Side-chain replacements in a nanobody designed against a DUF4160 protein

The target is a bacterial DUF4160 domain-containing protein.

Target sequence: MPTICMFRGIKVYINYRDHLPPHFHAEYGEYSCCITIDDIELLNGCMPNKQLKMLYGWAALHQEELKEDWYLAKLQKELFSIEPLK

Starting nanobody (VHH), numbered sequentially along the chain: EVQLVESGGGLVKPGGSLRLSCAASGFTMSSYDMAWFRQAPGKEREFVSAIDTGGTTYYARSVKGRFTISRDNAKNSLYLQMNSLRAEDTAVYYCAAILFTDDGDGWRLISYWGQGTLVTVSS

Structure prediction before any mutation:
């Protein structure tokens, strides 16, 4: 499960064999969620509101990089790290 | 017989444009992810762009904003519009048809490849 970004105590990763729709995973303490890449919406799981808003903003800024990493994961190739939210 | 035939490669100056085409036969293109890869001399083949069965497009960071992938399922053809070409885009470009499947023994990838078309970007 390759980690593609970490910021503000949030860990973001994309799984190699994950199901559609394209999504990424985020972990923060005991919380975890999945957010879609195309629409940037909570797919499932739970995340505190502040962290969720940060994830939405970060994902909007890096949407094309997330799409590339998703497709690289689909091809089972090495993923690249995405710039953290500052 | 599955065939993928690329065309449209050639010599172009930096900043120029080329449009690559890939004609597919022997299969229904809409049932596959369609992709472009490239291989420069002495380097590994690298992902350039893809369009999945649902029509979502994907681009390598190195080509994003400059290249556009498209597919015409009625003509069974795949395209790559390459703008703002740079010397580092020089490579043999390959069309690929990719099927992701789980056959009970695990997840696997089935791919078909064209012979490639050479793109040279040189002043």
């Amino acid at each position: 499960m390759p980690t593609i970004c970490m910021f503000r105590g949030i860990k973001v990763y994309i799984n190699y064999r994950d199901h559609l729709p394209p999504h990424f995973h985020a972990e923060y303490g005991e919380y975890s969620c999945c957010i879609t890449i195309d629409d940037i919406e909570l797919l499932n799981g739970c995340m505190p509101n502040k962290q969720l808003k940060m994830l939405y903003g970060w994902a909007a800024l890096h949407q094309e990089e997330l799409k590339e990493d998703w497709y690289l994961a689909k091809l089972q190739k090495e993923l690249f790290s995405i710039e953290p939210l500052k | 017989e599955v065939q993928l035939v690329e065309s449209g490669g050639g010599l172009v100056k930096p900043g120029g444009s080329l449009r690559l085409s890939c004609a597919a036969s022997g299969f229904t293109m809409s049932s596959y992810d369609m992709a472009w890869f490239r291989q420069a001399p002495g380097k590994e083949r690298e992902f350039v762009s893809a369009i999945d069965t649902g029509g979502t497009t994907y681009y390598a960071r190195s080509v994003k904003g400059r290249f556009t992938i498209s597919r015409d399922n009625a003509k069974n053809s795949l395209y790559l519009q390459m703008n703002s070409l740079r010397a580092e885009d020089t490579a043999v470009y390959y069309c690929a048809a990719i099927l992701f499947t789980d056959d009970g023994d695990g997840w696997r990838l089935i791919s078909y490849w064209g012979q490639g078309t050479l793109v040279t970007v040189s002043s």

All structures and outcomes here come from computational predictions assessed at the binding interface, not from measurements.

Trial 1. The starting binder receives D33→E in CDR1 and F100→Y in CDR3. D33 lies against target Y71, hydrogen-bonds to it and forms a salt bridge with target K74, while F100 rests on target K74 and L75. The modelled interaction gets much weaker, and the starting design remains the current lead. The variant cannot be placed reliably on the target. Both replacements are conservative, which suggests that at least one site has little room for a larger side chain.

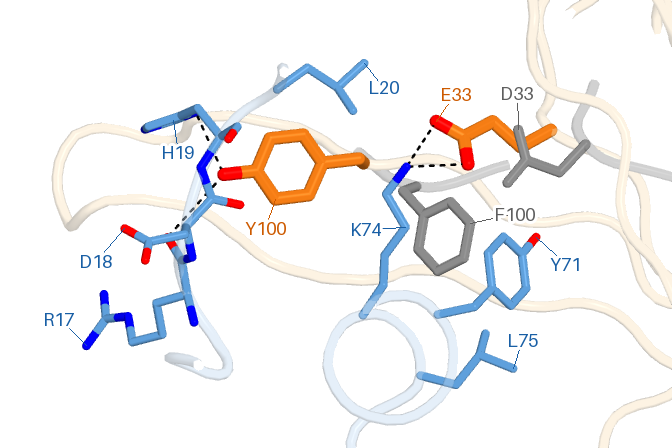
Binder D33→E and F100→Y with target R17, Y71, K74 and L75, showing old side chains in gray, new ones in orange and target residues in blue. Throughout, dashed lines are the polar contacts of just the one model drawn; the text follows the consensus of the predictions, so the two can differ.

Trial 2. T57→Y in CDR2 is paired with R108→N in CDR3. T57 makes a backbone hydrogen bond to target K67, and R108 has no consistent partner. This design ranks higher and becomes the current lead. Y57 makes no lasting contact and N108 only grazes target R17. Elsewhere, binder R45 gains a backbone hydrogen bond to target K77, and binder W107 gains one to target R17, along with packing against target L20. The benefit may therefore come from a shift in how the binder sits, though neither replacement can be credited alone.

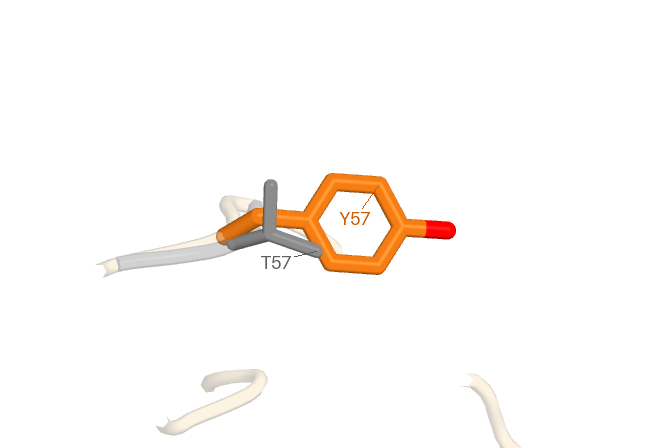
Binder T57→Y, with no target residue near enough to be drawn.

Trial 3. D33→I exchanges the CDR1 carboxylate, which hydrogen-bonds to target Y71, for a branched hydrocarbon. Predicted affinity decreases sharply, and D33 stays. No dependable binding arrangement emerges. An isoleucine side chain cannot accept a hydrogen bond and has no charge, so the lost polar chemistry is a likely cause, although its bulkier shape could also contribute.

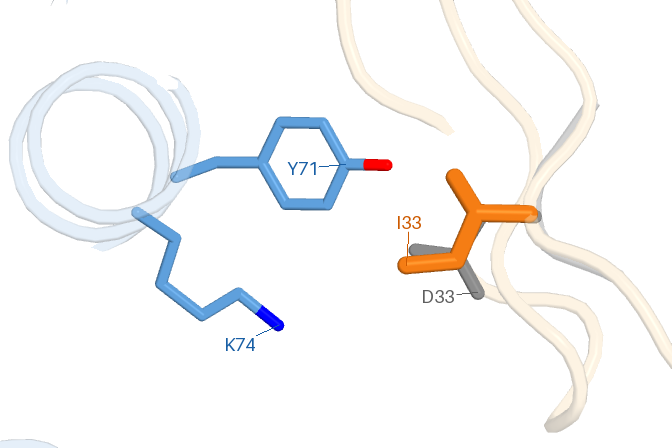
Binder D33→I beside target Y71 and K74.

Trial 4. D52→N in CDR2 is combined with I98→E and F100→L in CDR3. D52 and I98 lightly touch target Y71 and L75, respectively, while F100 sits against target Y71, K74 and L75. The variant comes out far behind in the prediction and is dropped. Its position on the target is too uncertain to assign contacts. Removing the aromatic ring or placing a charge beside a nonpolar leucine could each be costly, but their effects cannot be separated here.

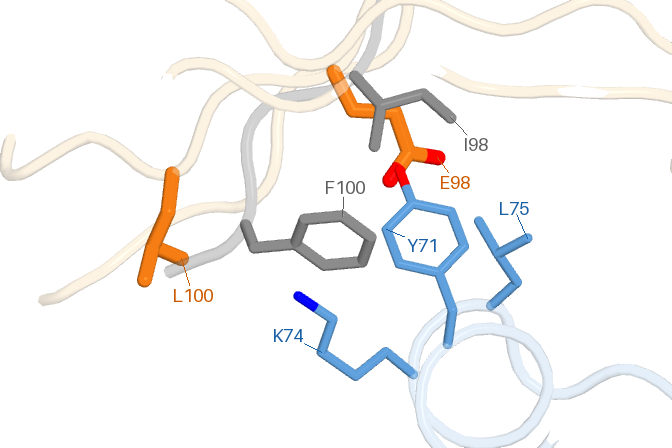
Binder F100→L and I98→E with target Y71, K74 and L75.

Trial 5. The replacements are Y58→W in CDR2, with F100→E and G106→Q in CDR3. Y58 lies against target E68 and Y71, F100 covers target Y71, K74 and L75, and G106 brushes target R17 and D18. Together they are predicted to weaken binding greatly, so the current lead stands. The model finds no convincing complex. A carboxylate in the largely nonpolar F100 site is one plausible cause, and added bulk at the other positions is another.

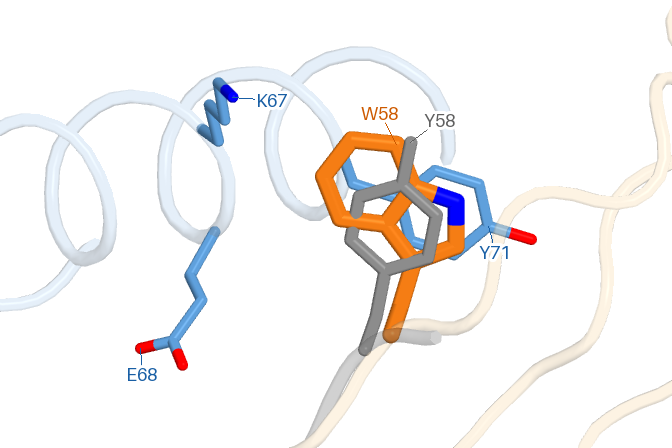
Binder Y58→W alongside target K67, E68 and Y71.

Trial 6. D33→L replaces a hydrogen-bond partner of target Y71, and Y59→T shortens a CDR2 residue in marginal contact with target E68. The pair ranks far lower and is not kept. No reliable placement is found. Leucine, like isoleucine in trial 3, lacks the polar group of aspartate, so the change at position 33 may be enough to explain the result.

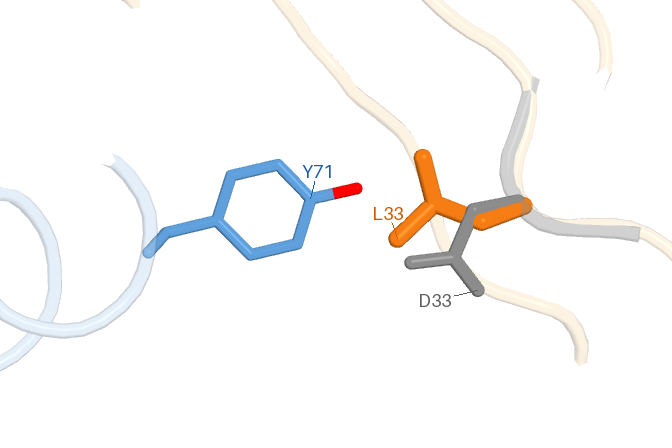
Binder D33→L next to target Y71.

Trial 7. D33→N, made alone, turns the carboxylate that hydrogen-bonds to target Y71 into a neutral amide of nearly the same size. The modelled interaction becomes far weaker, and aspartate is retained. The variant has no well-defined position on the target. Since asparagine can still form hydrogen bonds, size and polarity appear insufficient. The site probably depends on the negative charge or the stronger hydrogen-bond acceptance of a carboxylate.

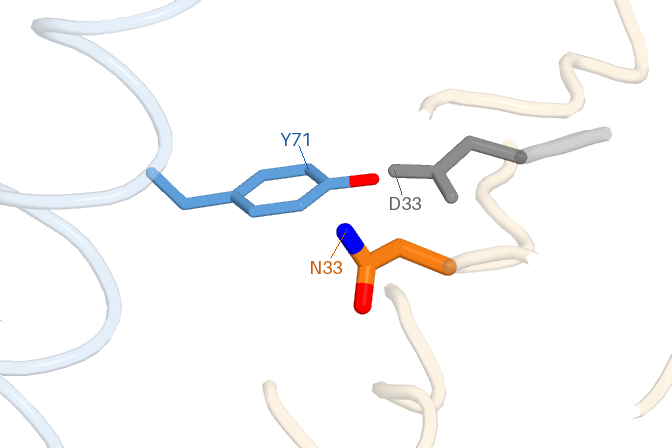
Binder D33→N with target Y71.

Trial 8. Y59→R in CDR2 and I98→Y in CDR3 alter residues that only skim target E68 and L75, respectively. Predicted affinity decreases, and neither is carried forward. R59 forms salt bridges with target E64 and E68, Y98 packs against target L75, and binder D33 regains its salt bridge with target K74. However, binder framework residues F37 and F47 both lose target L75, and binder R45 loses its bond to target K77. These losses seem to outweigh the gains, even with new framework packing against target K77 and F80.

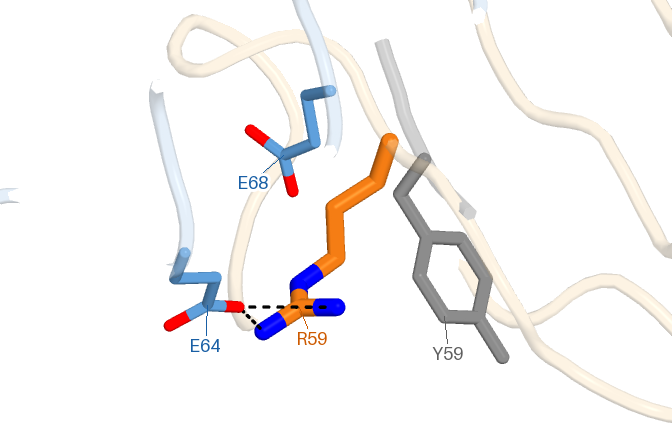
Binder Y59→R with target E64 and E68.

Trial 9. A50→D and Y58→L change two CDR2 residues that lie against target Y71, with Y58 also reaching target E68. The design falls far behind the current lead in the prediction and is set aside. It yields no trustworthy binding geometry. Aspartate may bury a charge where only a methyl group sat, and leucine may cover less surface than the tyrosine ring. Either could disturb the fit around target Y71.

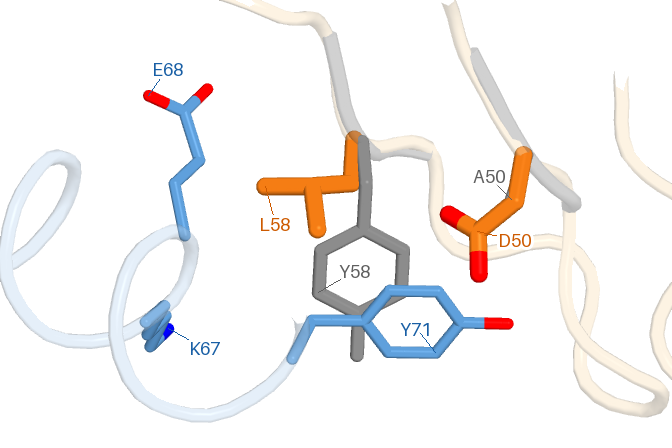
Binder A50→D and Y58→L with target K67, E68 and Y71.

Trial 10. D103→E lengthens by one methylene group a CDR3 side chain that forms a salt bridge with target R17. Predicted affinity is essentially unchanged, and the current lead keeps D103. E103 has no persistent contact with the target. The salt bridge thus appears to contribute little, as is common for charge pairs that compete with surrounding water.

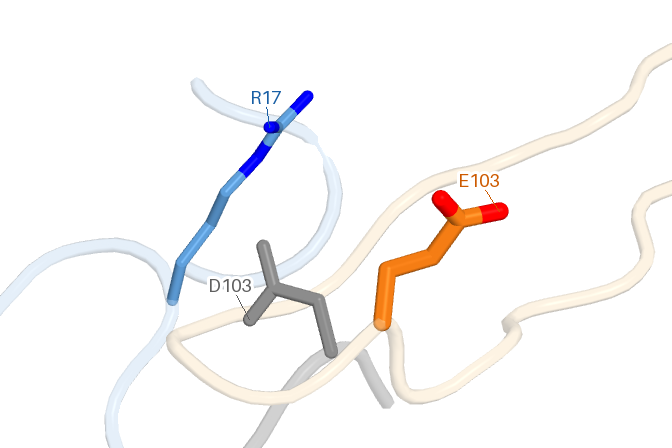
Binder D103→E and target R17.

Trial 11. F100→W enlarges the CDR3 ring that rests on target Y71, K74 and L75. The replacement is predicted to weaken binding and is not adopted. W100 touches the same three residues, so the contacts alone do not explain the decline. The larger indole may simply fit this surface less closely than a phenyl ring.

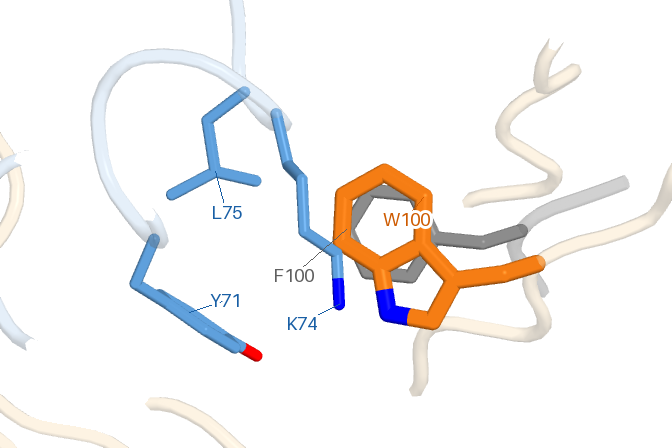
Binder F100→W with target Y71, K74 and L75.

Trial 12. W107→I puts a smaller, aliphatic side chain into CDR3. W107 packs against target R17, L20 and K74, makes a backbone hydrogen bond to target R17 and bonds to the backbone of target D18. The modelled interaction gets stronger, making this variant the current lead. I107 keeps all three packing partners and forms a backbone-to-backbone hydrogen bond with target R17, although the D18 bond disappears. Binder D102 now lies against target L20 and hydrogen-bonds to its backbone. A more compact hydrophobic residue may let the loop settle better against the target.

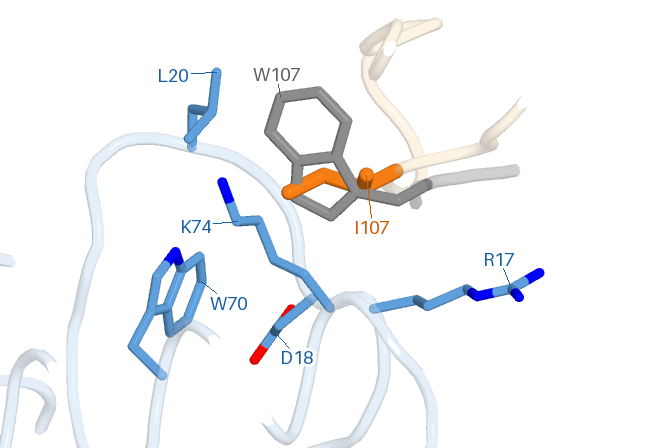
Binder W107→I among target R17, D18, L20, W70 and K74.

Trial 13. D52→S and Y58→L in CDR2 accompany I107→A in CDR3. D52 grazes target Y71, Y58 lies along target K67, E68 and Y71, and I107 contacts target R17, L20 and K74. The combination ranks much lower, leaving the current lead in place. The prediction does not settle on a credible complex. Alanine may be too small to supply the packing at position 107. Y58→L also appears in the steep decline of trial 9, but neither trial isolates it.

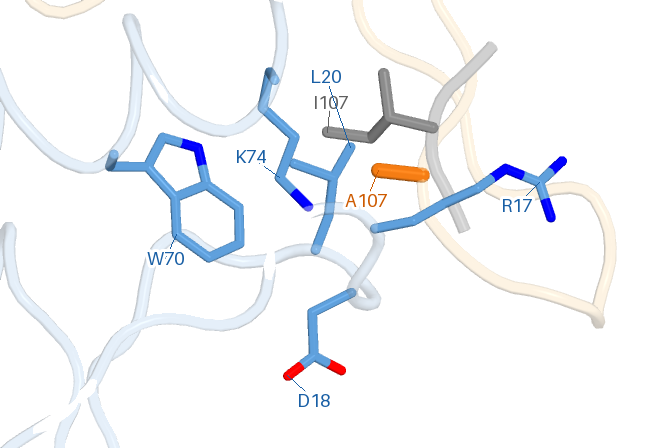
Binder I107→A with target R17, D18, L20, W70 and K74.

Trial 14. Y57→T restores the original residue at a CDR2 position with no stable contact, and L109→P replaces a CDR3 residue packed against target R17 and L75. The variant comes out behind in the prediction and is not retained. T57 also lacks a steady partner, while P109 keeps only target L75. Binder F37 loses its packing with target L75, and the hydrogen bonds from binder R45 to target K77 and from binder D102 to target L20 disappear. New packing by binder K64 and I98 apparently does not compensate. Either replacement could be responsible.

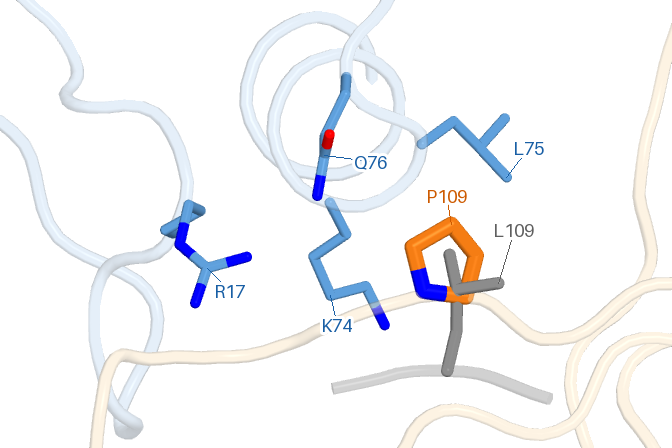
Binder L109→P near target R17, K74, L75 and Q76.

Trial 15. D33→L, F100→M and I107→Q are made together. D33 touches and hydrogen-bonds to target Y71, F100 rests on target Y71, K74 and L75, and I107 meets target R17, L20 and K74. Predicted affinity decreases steeply, and all three are discarded. The binder's placement is unresolved. The result agrees with the earlier sensitivity of position 33, though losing the ring at 100 and adding a polar amide at 107 may also matter.

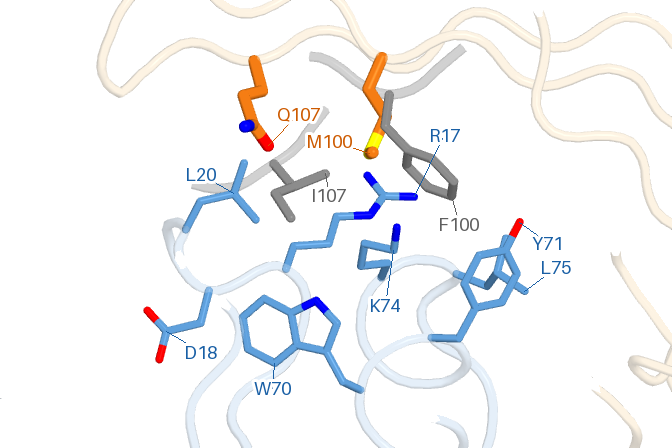
Binder I107→Q and F100→M with target R17, L20, Y71, K74 and L75.

Trial 16. Within CDR3, F100→V shrinks the residue spanning target Y71, K74 and L75, and G104→L adds a side chain where the loop just reaches target H19. The modelled interaction is much weaker, so the current lead is unchanged. V100 touches only target K74, and L104 finds no regular partner. As in trial 8, binder F37 and F47 lose target L75 and binder R45 loses its bond to target K77. Binder D33 again pairs with target K74, and the framework adds contacts with target E68. Reduced coverage of target Y71 and L75 is the likely cost, although replacing glycine could also strain the loop.

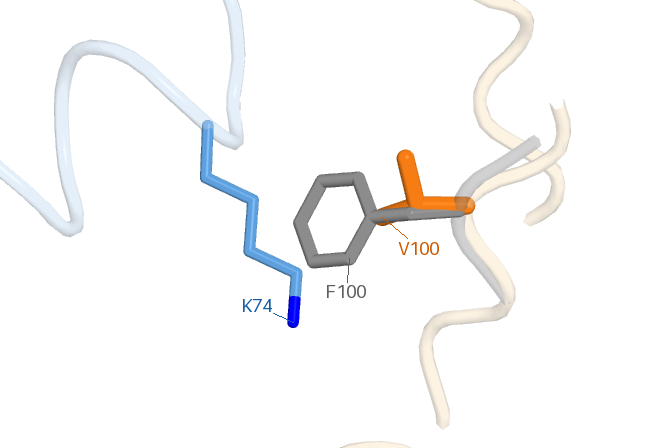
Binder F100→V beside target K74.

Trial 17. CDR3 receives I107→L, L109→P and S111→I. I107 packs against target R17, L20 and K74 and shares a backbone hydrogen bond with the first of these. L109 touches target R17 and L75, and S111 has no consistent contact. This design comes out ahead in the prediction and becomes the current lead. L107 retains packing with target L20 and K74 and a backbone hydrogen bond to target R17, and adds a backbone-to-backbone bond with target D18. P109 rests on target L75, which I111 lightly touches. Binder D102 trades its contacts with target L20 for a hydrogen bond to target H19, and binder D103 regains its salt bridge with target R17. The loop seems to adjust as a whole. Because L109→P also occurs in the lower-ranked trial 14, its value may depend on context, or the other replacements may supply the gain.

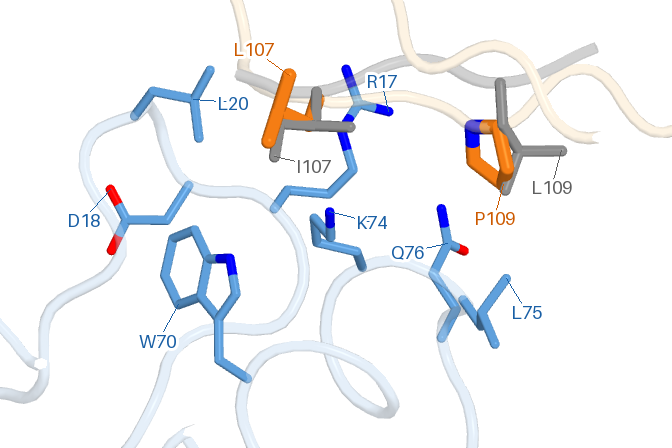
Binder I107→L and L109→P with target R17, D18, L20, K74 and L75.

The design from trial 17 is the best overall and ranks far higher than the start in the prediction. It carries T57→Y, W107→L, R108→N, L109→P and S111→I, and its interface is modelled with confidence.

Final sequence: EVQLVESGGGLVKPGGSLRLSCAASGFTMSSYDMAWFRQAPGKEREFVSAIDTGGTYYYARSVKGRFTISRDNAKNSLYLQMNSLRAEDTAVYYCAAILFTDDGDGLNPIIYWGQGTLVTVSS

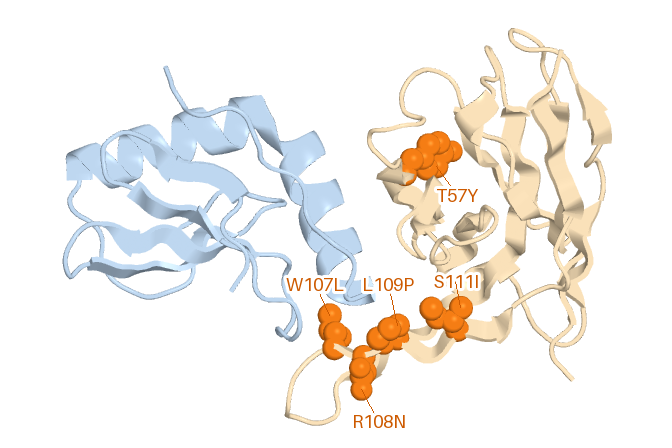
The whole final complex, with the target in pale blue, the binder in pale orange and side chains that differ from the start as orange spheres.

The predictions favor a binder that closely covers the target's helical surface at Y71, K74 and L75. The clearest preferences are aspartate at binder position 33, hydrogen-bonded to target Y71, and phenylalanine at position 100, spanning all three residues. The binder's small A50 and aromatic Y58 also flank target Y71, while framework F37 and F47 cover target L75, although none of these is tested alone. Loss of the F37 contact, together with the bond from binder R45 to target K77, repeatedly accompanies a lower rank.

At the target loop from R17 to L20, the predictions favor backbone hydrogen bonds and a medium-sized aliphatic side chain at binder position 107. Isoleucine ranks above tryptophan there, and leucine is part of the best combination. Polar contacts complete the interface, including binder R61 and K64 with target E68, binder D102 with target H19, and binder N108 with target Q76.

The predictions disfavor neutral replacements for binder D33 and a larger ring at position 100. Combinations that shrink F100 or introduce acidic residues at the nonpolar contacts with target Y71 and L75 also rank far lower. Extra salt bridges are not expected to strengthen binding when they come at the expense of packing around target L75.